# Nanobody side chains at the surface of an EthD family reductase

The target is an EthD family reductase from Bacillus sp. EB106-08-02-XG196, and the sequence used here may be a single domain of it. The site spans a stretch of β-strand, the neighbouring helices and their adjoining loops.

Target sequence: MAKMVIMYEEPTDKEKFDQHYFDVHVPLGRKIPNIIKDSVHRVVDSQNTNLNFYLMTILEFENMEKLQEAFANPKQNK

The binder is a nanobody (VHH) of 124 residues.

Starting sequence: QVQLVESGGGLVQAGGSLRLSCAASGRTSSILVMGWFRQAPGKEREFVAAIILLAGLTYYADSVKGRFTISRDNAKNTVYLQMNSLKPEDTAVYYCAAQVPLGRVNEEEDYDYWGQGTQVTVSS

Predicted starting complex, target first:
């Protein structure tokens, strides 16, 4: 099992970010193959860090090979 | 809202090396992927290399694997393409590109921002 974690820093305009996330990020994510499970999490608080995160997306794959394959269309590598 | 500026292109003899740079400015905190494409005269633009920035995952076209290395400068919004063992068939205009939403790294249609390109010419 392999997971990719995508962390988004706090935006200047949260409502614009949220709208763009659903209008653009979600549809593009549906083109990514091999995803077993995905989840989106609002970051409530960050402890033991100076980083200011807002949103976290977790993509789960069967293994590391399937994860790496997912982001490259094999037809275009040639 | 994102501007990409390539540099480092030039003329080099076969077997030589060049390093390309791509500096991003503007709303760079939203960039999830940076990549390089190239276009030779009379050919379609083709994928060269990409990096998924926070994960550090790198991808290469088969024709450049082992010769080219993509890397990033964590302190600046800059990526590099180190090109070694250059061949005349590497001659092209090289373009830097960026994805804001994470998509497929080797599909040019999934990139939102593009630089103006830098010429690389490899002579025999």
């Amino acid at each position: 099992m392999a997971k990719m974690v995508i962390m988004y820093e706090e935006p200047t305009d949260k409502e614009k970010f949220d709208q763009h996330y659903f209008d653009v990020h979600v549809p593009l994510g549906r083109k990514i193959p091999n995803i077993i499970k995905d989840s989106v999490h609002r970051v409530v608080d960050s402890q033991n860090t100076n980083l200011n995160f807002y949103l976290m997306t977790i993509l789960e794959f069967e293994n590391m090979e399937k994860l790496q394959e997912a982001f490259a269309n094999p037809k275009q590598n040639k | 809202q994102v501007q990409l500026v390539e540099s480092g292109g030039g003329l080099v003899q076969a077997g030589g090396s060049l390093r390309l740079s791509c500096a991003a400015s503007g709303r760079t905190s939203s960039i999830l992927v940076m990549g390089w494409f190239r276009q030779a005269p009379g050919k379609e633009r083709e994928f060269v290399a990409a990096i998924i920035l926070l994960a550090g995952l790198t991808y290469y076209a088969d024709s450049v694997k082992g010769r080219f290395t993509i890397s990033r400068d964590n302190a600046k919004n800059t990526v590099y393409l180190q090109m070694n063992s250059l061949k005349p068939e590497d001659t092209a205009v090289y373009y830097c590109a960026a994805q804001v939403p994470l998509g497929r790294v080797n599909e040019e249609e999934d990139y939102d921002y593009w630089g103006q390109g830098t010429q690389v010419t490899v002579s025999s």

Residues are numbered sequentially along each chain, without an antibody numbering scheme. Every structure and binding effect described here is predicted by computation, not measured. All substitutions are in the binder, and each mutant is compared with the parent sequence, meaning the best design so far.

## The surface around target Phe71

Changing Ile52 to Arg in CDR2 is predicted to be damaging. The isoleucine rests against target Phe71, whereas the mutant cannot be placed on the target with confidence. A long, charged side chain probably suits this nonpolar contact poorly, and Ile52 stays.

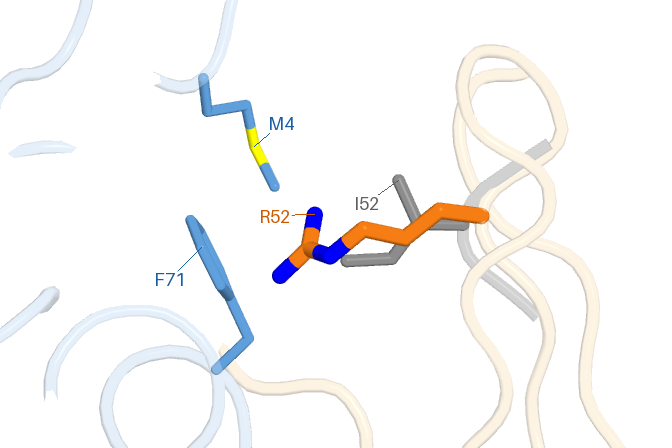
Ile52 to Arg, overlaid on the parent's pose near target Met4 and Phe71, with the old side chain gray, the new one orange and target residues blue. Only one of the repeated predictions is pictured each time, with dashes for its possible hydrogen bonds; the text follows the consensus of the predictions, so the two can differ.

The next mutant combines Leu32 to Gln in CDR1 with Arg104 to Ile in CDR3, and predicted affinity rises. Binder position 32 trades packing against target Ile6 and Tyr8 for a hydrogen bond to the backbone of target Met7. Arg104 lies close to the like charge of target Lys31; isoleucine removes that pairing and settles against target Phe71, Ala72 and Asn73. Either change could account for the gain, and both enter the parent sequence.

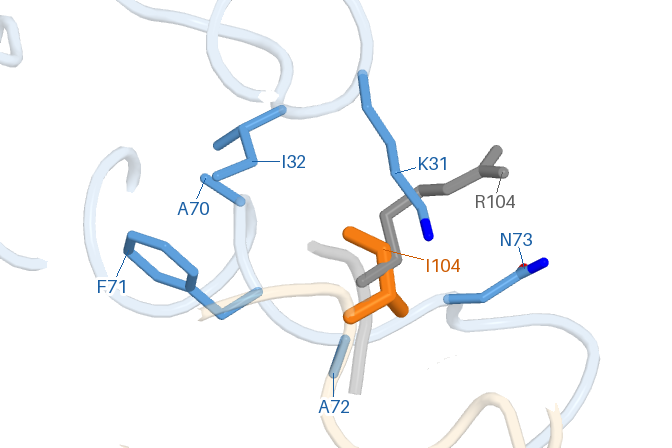
Arg104 to Ile, with target Lys31, Ile32 and Ala70 through Asn73.

With Val105 to Leu in CDR3, computed binding goes down. The valine touches target Phe71 and Ala72 and forms a backbone-to-backbone hydrogen bond with Phe71. Leucine yields no reliable pose, perhaps because its longer, differently branched side chain disturbs that close approach. The parent keeps valine.

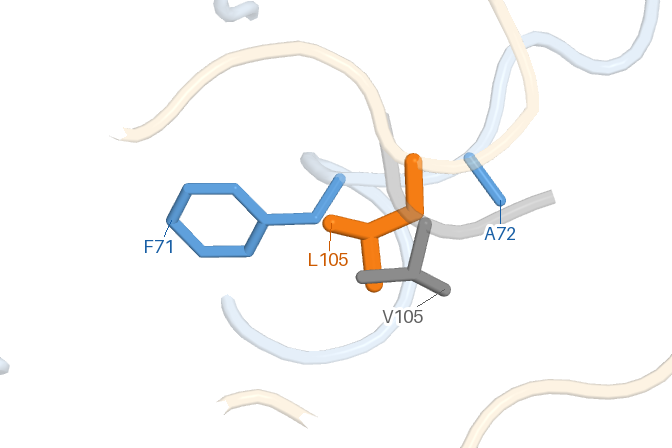
Val105 to Leu beside target Phe71 and Ala72.

Changing Tyr59 to Gln in CDR2 makes predicted binding much weaker. The tyrosine lies against target Gln68 and Ala72 and hydrogen-bonds to the Gln68 backbone. Glutamine can also donate hydrogen bonds, yet the mutant's placement is uncertain, suggesting that the ring's reach and broad surface matter. Tyr59 is retained.

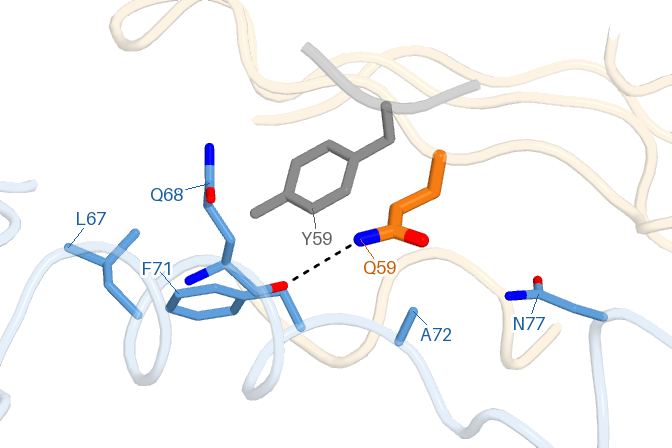
Tyr59 to Gln, with target Leu67, Gln68, Phe71, Ala72 and Asn77.

## The aromatic cluster and the rim of the site

The CDR3 substitution Pro101 to Phe is predicted to be advantageous. In the parent, the proline contacts only target Leu28. Phenylalanine reaches into a cluster formed by target Tyr8, Phe17, His20, Tyr21 and His25, a natural setting for a flat, nonpolar ring. New hydrogen bonds also join binder Arg27 to the backbone of target Glu10, and the backbone of binder Leu102 to target His25. This mutant becomes the parent sequence.

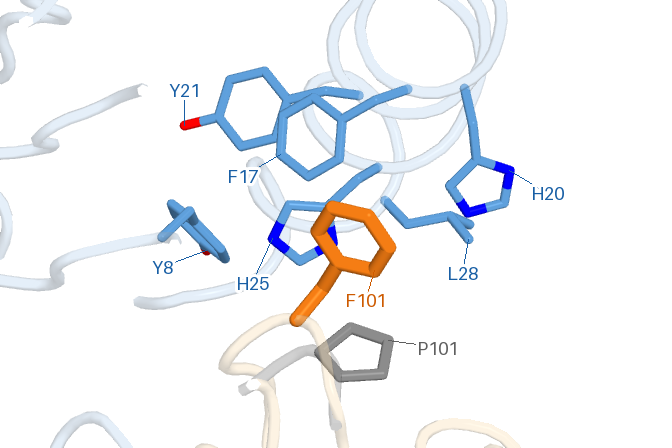
Pro101 to Phe among target Tyr8, Phe17, His20, Tyr21, His25 and Leu28.

Further along CDR3, Asn106 to Ser is predicted to bind worse. The asparagine sits against target Ala72, Asn73 and Gln76, hydrogen-bonding to the Asn73 backbone and to Asn77. Serine, apparently too short to span these partners, bonds only to the Ala72 backbone. Binder Asp62, in the framework, also loses its backbone hydrogen bond and packing with target Asn77. The substitution is dropped.

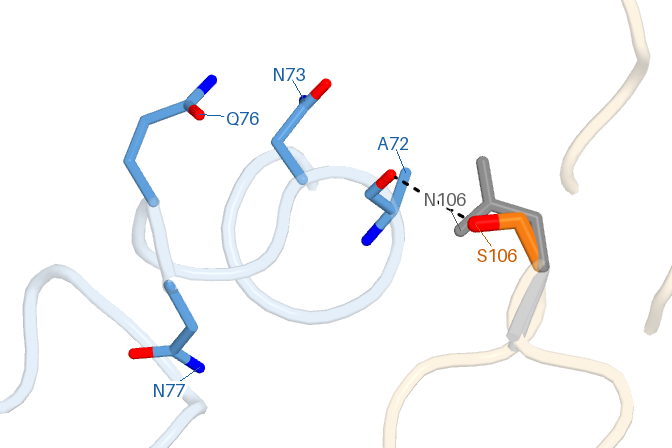
Asn106 to Ser, with target Ala72, Asn73, Gln76 and Asn77.

Predicted affinity falls with Leu57 to Val in CDR2. Leucine reaches target Met64, while the shorter valine only grazes target Gln68, and the backbone of binder Thr58 loses its hydrogen bond to Gln68. The missing nonpolar contact is a likely cause, and Leu57 remains.

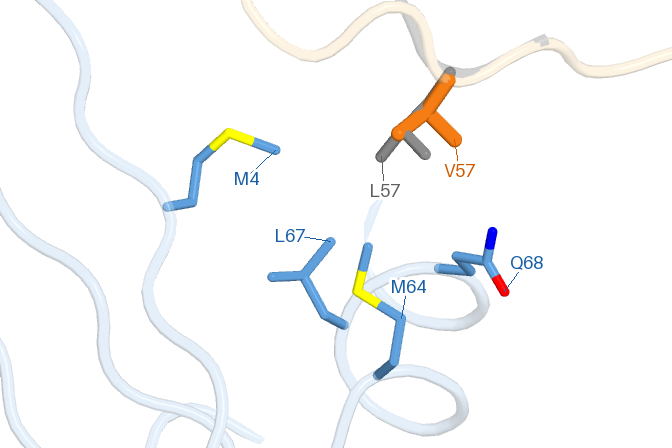
Leu57 to Val near target Met4, Met64, Leu67 and Gln68.

Nearby, Leu54 to Phe is predicted to be tolerated, with little change in binding. The leucine only brushes target Val5, and phenylalanine finds no lasting partner, so little is lost or gained. The parent sequence is unchanged.

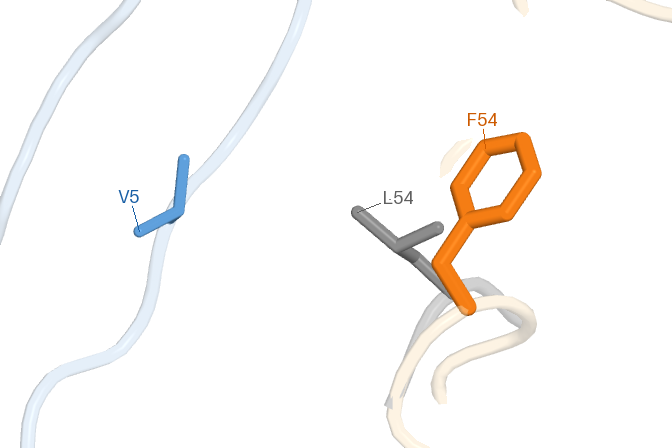
Leu54 to Phe beside target Val5.

Changing Asn106 to Met lowers computed binding. Methionine touches target Ala72 but makes none of asparagine's hydrogen bonds, and binder Asp62 again loses hold of target Asn77. New packing of binder Tyr59 on target Phe71 and binder Ile104 on target Pro74 does not compensate. Together with the serine result, this suggests that the position needs both the reach and the polarity of the amide, which is kept.

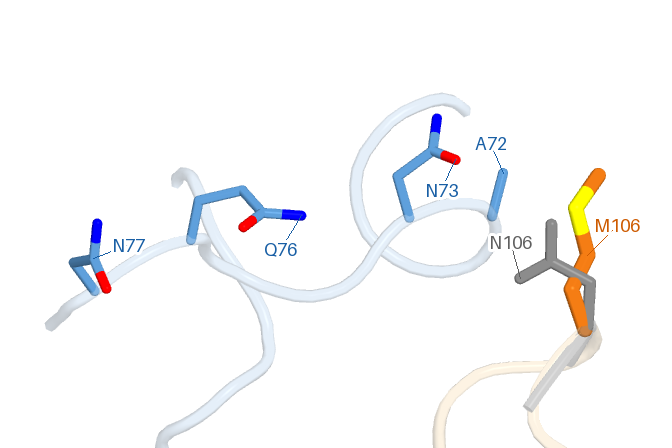
Asn106 to Met, with target Ala72, Asn73, Gln76 and Asn77.

## The strand and its flanking loops

The CDR3 substitution Leu102 to Arg is predicted to be severely damaging. Both side chains contact target Ile6 and Phe71, but arginine brings a charge to these nonpolar residues, probably at a high cost in lost hydration. Its backbone no longer bonds to target His25, and contacts of binder Asp62 with target Asn77 and binder Asn106 with target Gln76 disappear. Leucine stays.

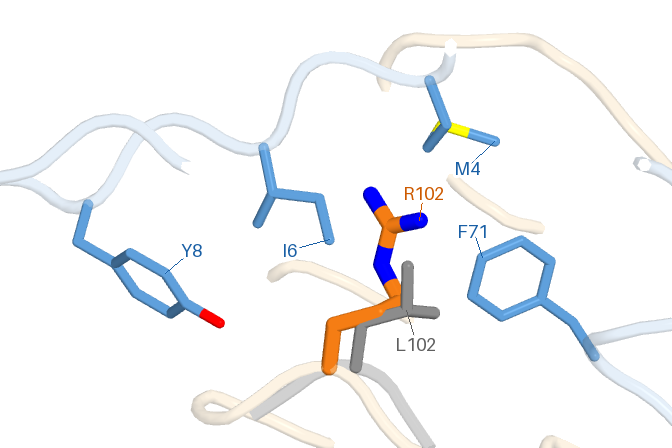
Leu102 to Arg, with target Met4, Ile6, Tyr8 and Phe71.

With Leu54 to Ile, predicted binding is about the same. Isoleucine skims target Met4 and Val5, much as leucine skims Val5, although binder Leu57 loses contact with target Met64. Position 54 seems indifferent among the hydrophobic residues tried, and the substitution is not adopted.

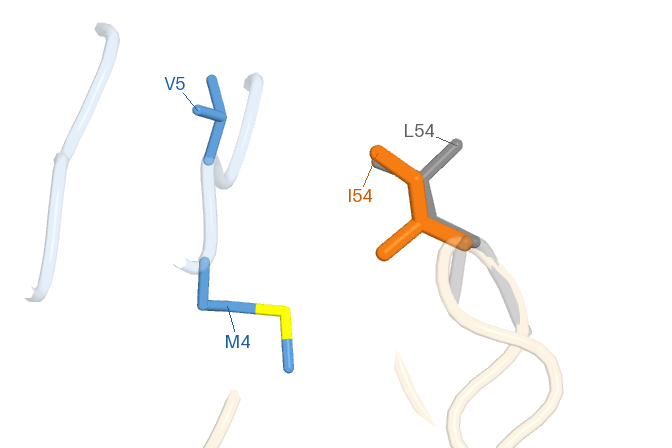
Leu54 to Ile near target Met4 and Val5.

Changing Glu107 to His in CDR3 weakens predicted binding. Glutamate hydrogen-bonds to target Asn73, whereas histidine makes only glancing contact with Asn73 and target Lys31. Binder Tyr59 gains contact with target Phe71, but binder Thr58 loses its bond to target Gln68. The flexible carboxylate appears the better partner for Asn73 and is retained.

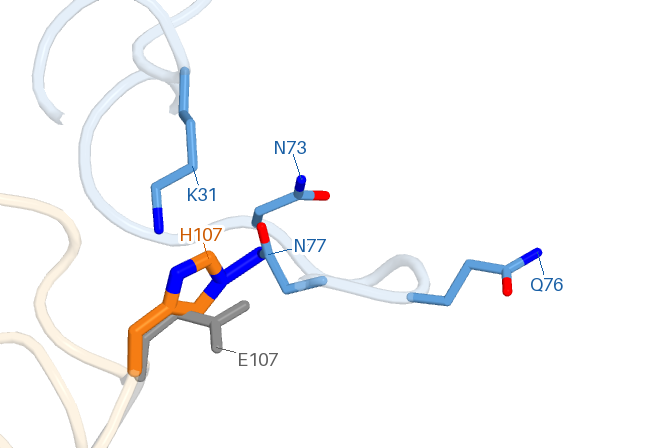
Glu107 to His, with target Lys31, Asn73, Gln76 and Asn77.

The pair Ser29 to Gly in CDR1 and Val105 to Ile leaves computed binding essentially level. Glycine's backbone takes over serine's hydrogen bonding to target Glu9. Isoleucine preserves the backbone bond to target Phe71, though its packing is now limited to target Ala72. Isoleucine shares valine's β-branching, which may explain why a pose survives here but not with leucine. Opposing effects could be hidden in the pair, and neither substitution is carried forward.

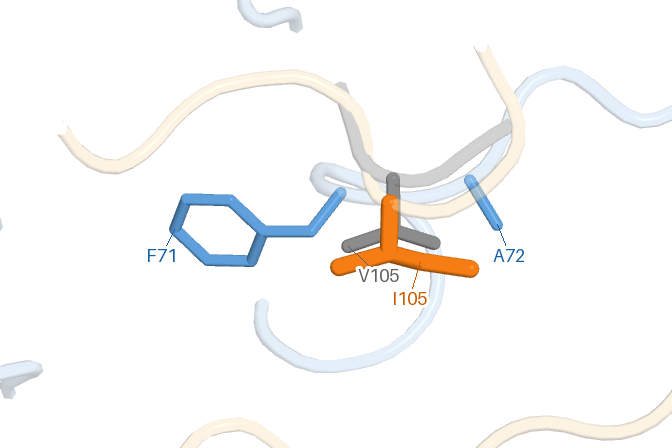
Val105 to Ile beside target Phe71 and Ala72.

## CDR3 between the helices and the strand

With Gly103 to Leu, predicted affinity rises sharply. Glycine has no side chain and makes only faint contact with target Phe71. Leucine lies against target His25 and Leu28, apparently covering helix surface that glycine cannot reach. The gain comes despite the loss of backbone hydrogen bonds from binder Thr58 to target Gln68 and from binder Leu102 to target His25, so neither bond seems essential. Leu103 joins the parent sequence.

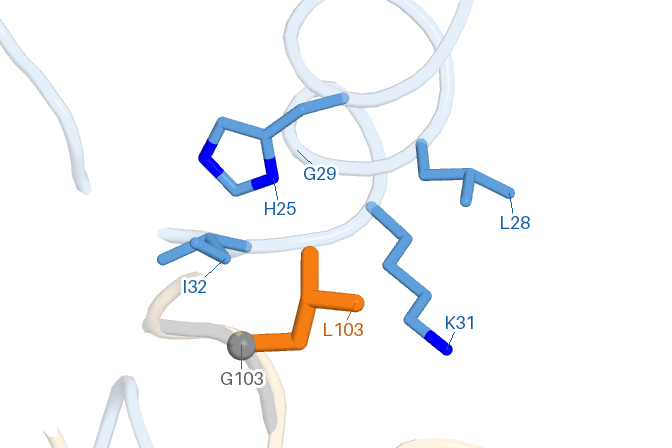
Gly103 to Leu, with target His25, Leu28, Gly29, Lys31 and Ile32.

The mutant Phe101 to Ser is predicted to bind worse. Of the target's aromatic cluster, serine touches only His25, giving up Tyr8, Phe17, His20 and Tyr21. A small polar side chain presumably leaves this space unfilled, and phenylalanine stays.

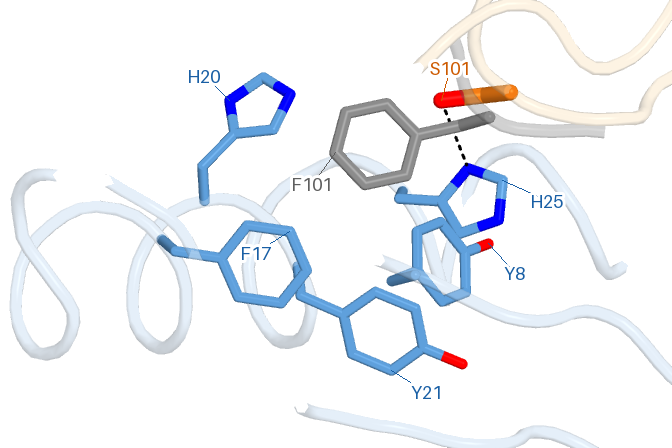
Phe101 to Ser among target Tyr8, Phe17, His20, Tyr21 and His25.

Combining Phe101 to Trp with Val105 to Trp sends computed binding far down. No dependable pose emerges, so neither the contacts in the aromatic cluster nor the backbone bond to target Phe71 can be confirmed. Crowding by the large indole rings is plausible, but the loss cannot be assigned to either position. Both substitutions are discarded.

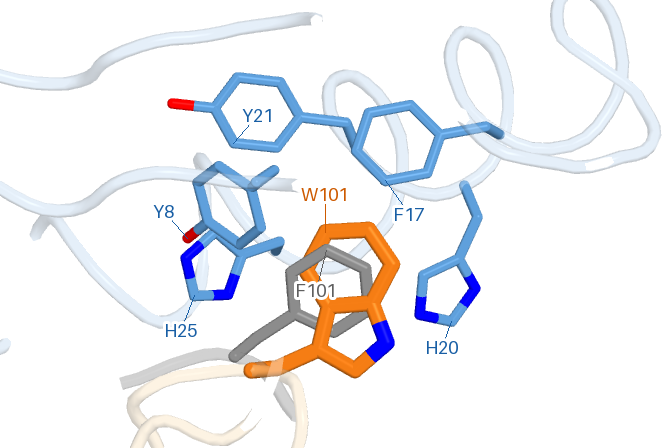
Phe101 to Trp, with target Tyr8, Phe17, His20, Tyr21 and His25.

Together, Ser29 to Glu and Phe101 to Ile are predicted to be damaging. Glutamate replaces a hydrogen bond to target Glu9 with a close approach of like charges, and isoleucine keeps only target His25 from the cluster. Binder Arg27 also loses its bond to target Glu10, and binder Leu103 its contact with His25. Repulsion and poorer packing may both contribute, and the parent sequence stands.

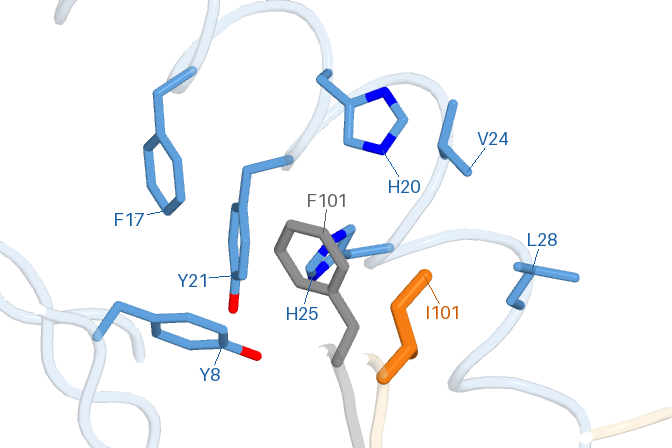
Phe101 to Ile, with target Tyr8, Phe17, His20, Tyr21, Val24, His25 and Leu28.

For Leu57 to Ile with Phe101 to Asn, predicted binding is much weaker. Isoleucine maintains the contacts that leucine now makes with target Met64 and Gln68. Asparagine hardly reaches target Tyr8 and Val24, and binder Leu103 loses target His25. The contacts point toward position 101, although the pairing prevents a firm attribution. Neither substitution is kept.

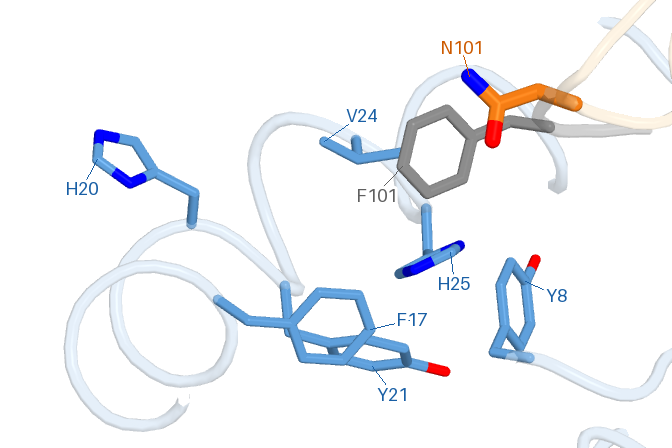
Phe101 to Asn, with target Tyr8, Phe17, His20, Tyr21, Val24 and His25.

Changing Leu102 to Ala causes a large fall in predicted affinity. Leucine's packing on target Ile6 and Phe71 gives way to marginal contacts with these residues and with target His25 and Ile32. Binder Gln32 gains target Ile6 and binder Thr58 regains its bond to target Gln68, without offsetting the loss. Considered alongside arginine, alanine suggests that this position needs both bulk and nonpolar character. Leu102 remains.

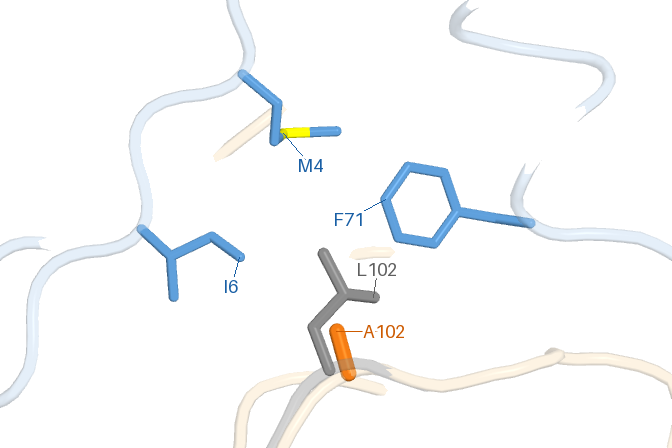
Leu102 to Ala near target Met4, Ile6 and Phe71.

## The assembled interface

The best design overall carries Leu32 to Gln, Pro101 to Phe, Gly103 to Leu and Arg104 to Ile. It is predicted to bind far better than the starting nanobody, and its interface is modelled with confidence.

Final sequence: QVQLVESGGGLVQAGGSLRLSCAASGRTSSIQVMGWFRQAPGKEREFVAAIILLAGLTYYADSVKGRFTISRDNAKNTVYLQMNSLKPEDTAVYYCAAQVFLLIVNEEEDYDYWGQGTQVTVSS

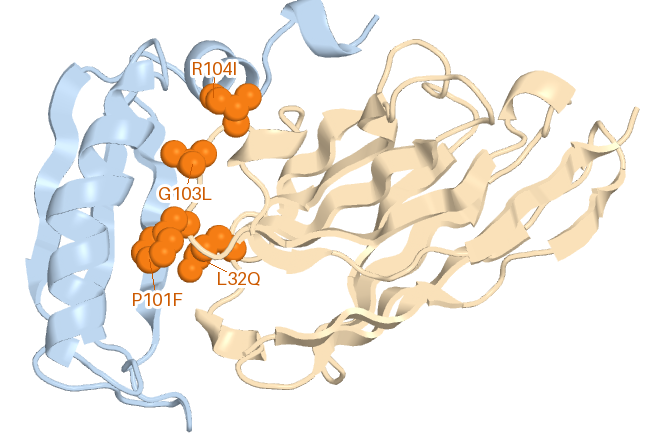
The whole final complex, with the target pale blue, the binder pale orange and side chains that differ from the start as orange spheres.

The predictions favor a hydrophobic run through CDR3. Binder Phe101 occupies the target's aromatic cluster, Leu102 rests on target Ile6 and Phe71, and Leu103 covers target His25 and Leu28. Binder Ile104 extends this surface toward target Lys31, Ile32 and Phe71, though its benefit is not separated from that of binder Gln32. Position 105 appears to suit a compact, β-branched residue that preserves the backbone bond to target Phe71.

Around this core, the models favor binder Ile52 against target Phe71, Leu57 reaching target Met64, and Tyr59 against target Gln68 and Ala72. At the polar rim they favor binder Asn106 and Glu107, which hydrogen-bond to the target's Asn73 region. Position 54 accepts each hydrophobic residue tried.

The predictions argue against arginine at binder positions 52 and 102, small side chains at 101 and 102, shortening residue 57, and giving up the ring at 59 or the hydrogen bonds at 106 and 107. Extra bulk is not automatically helpful, as leucine at 105 shows. More tentatively, since the evidence comes from paired substitutions, they also discourage like charges beside target Glu9 and Lys31.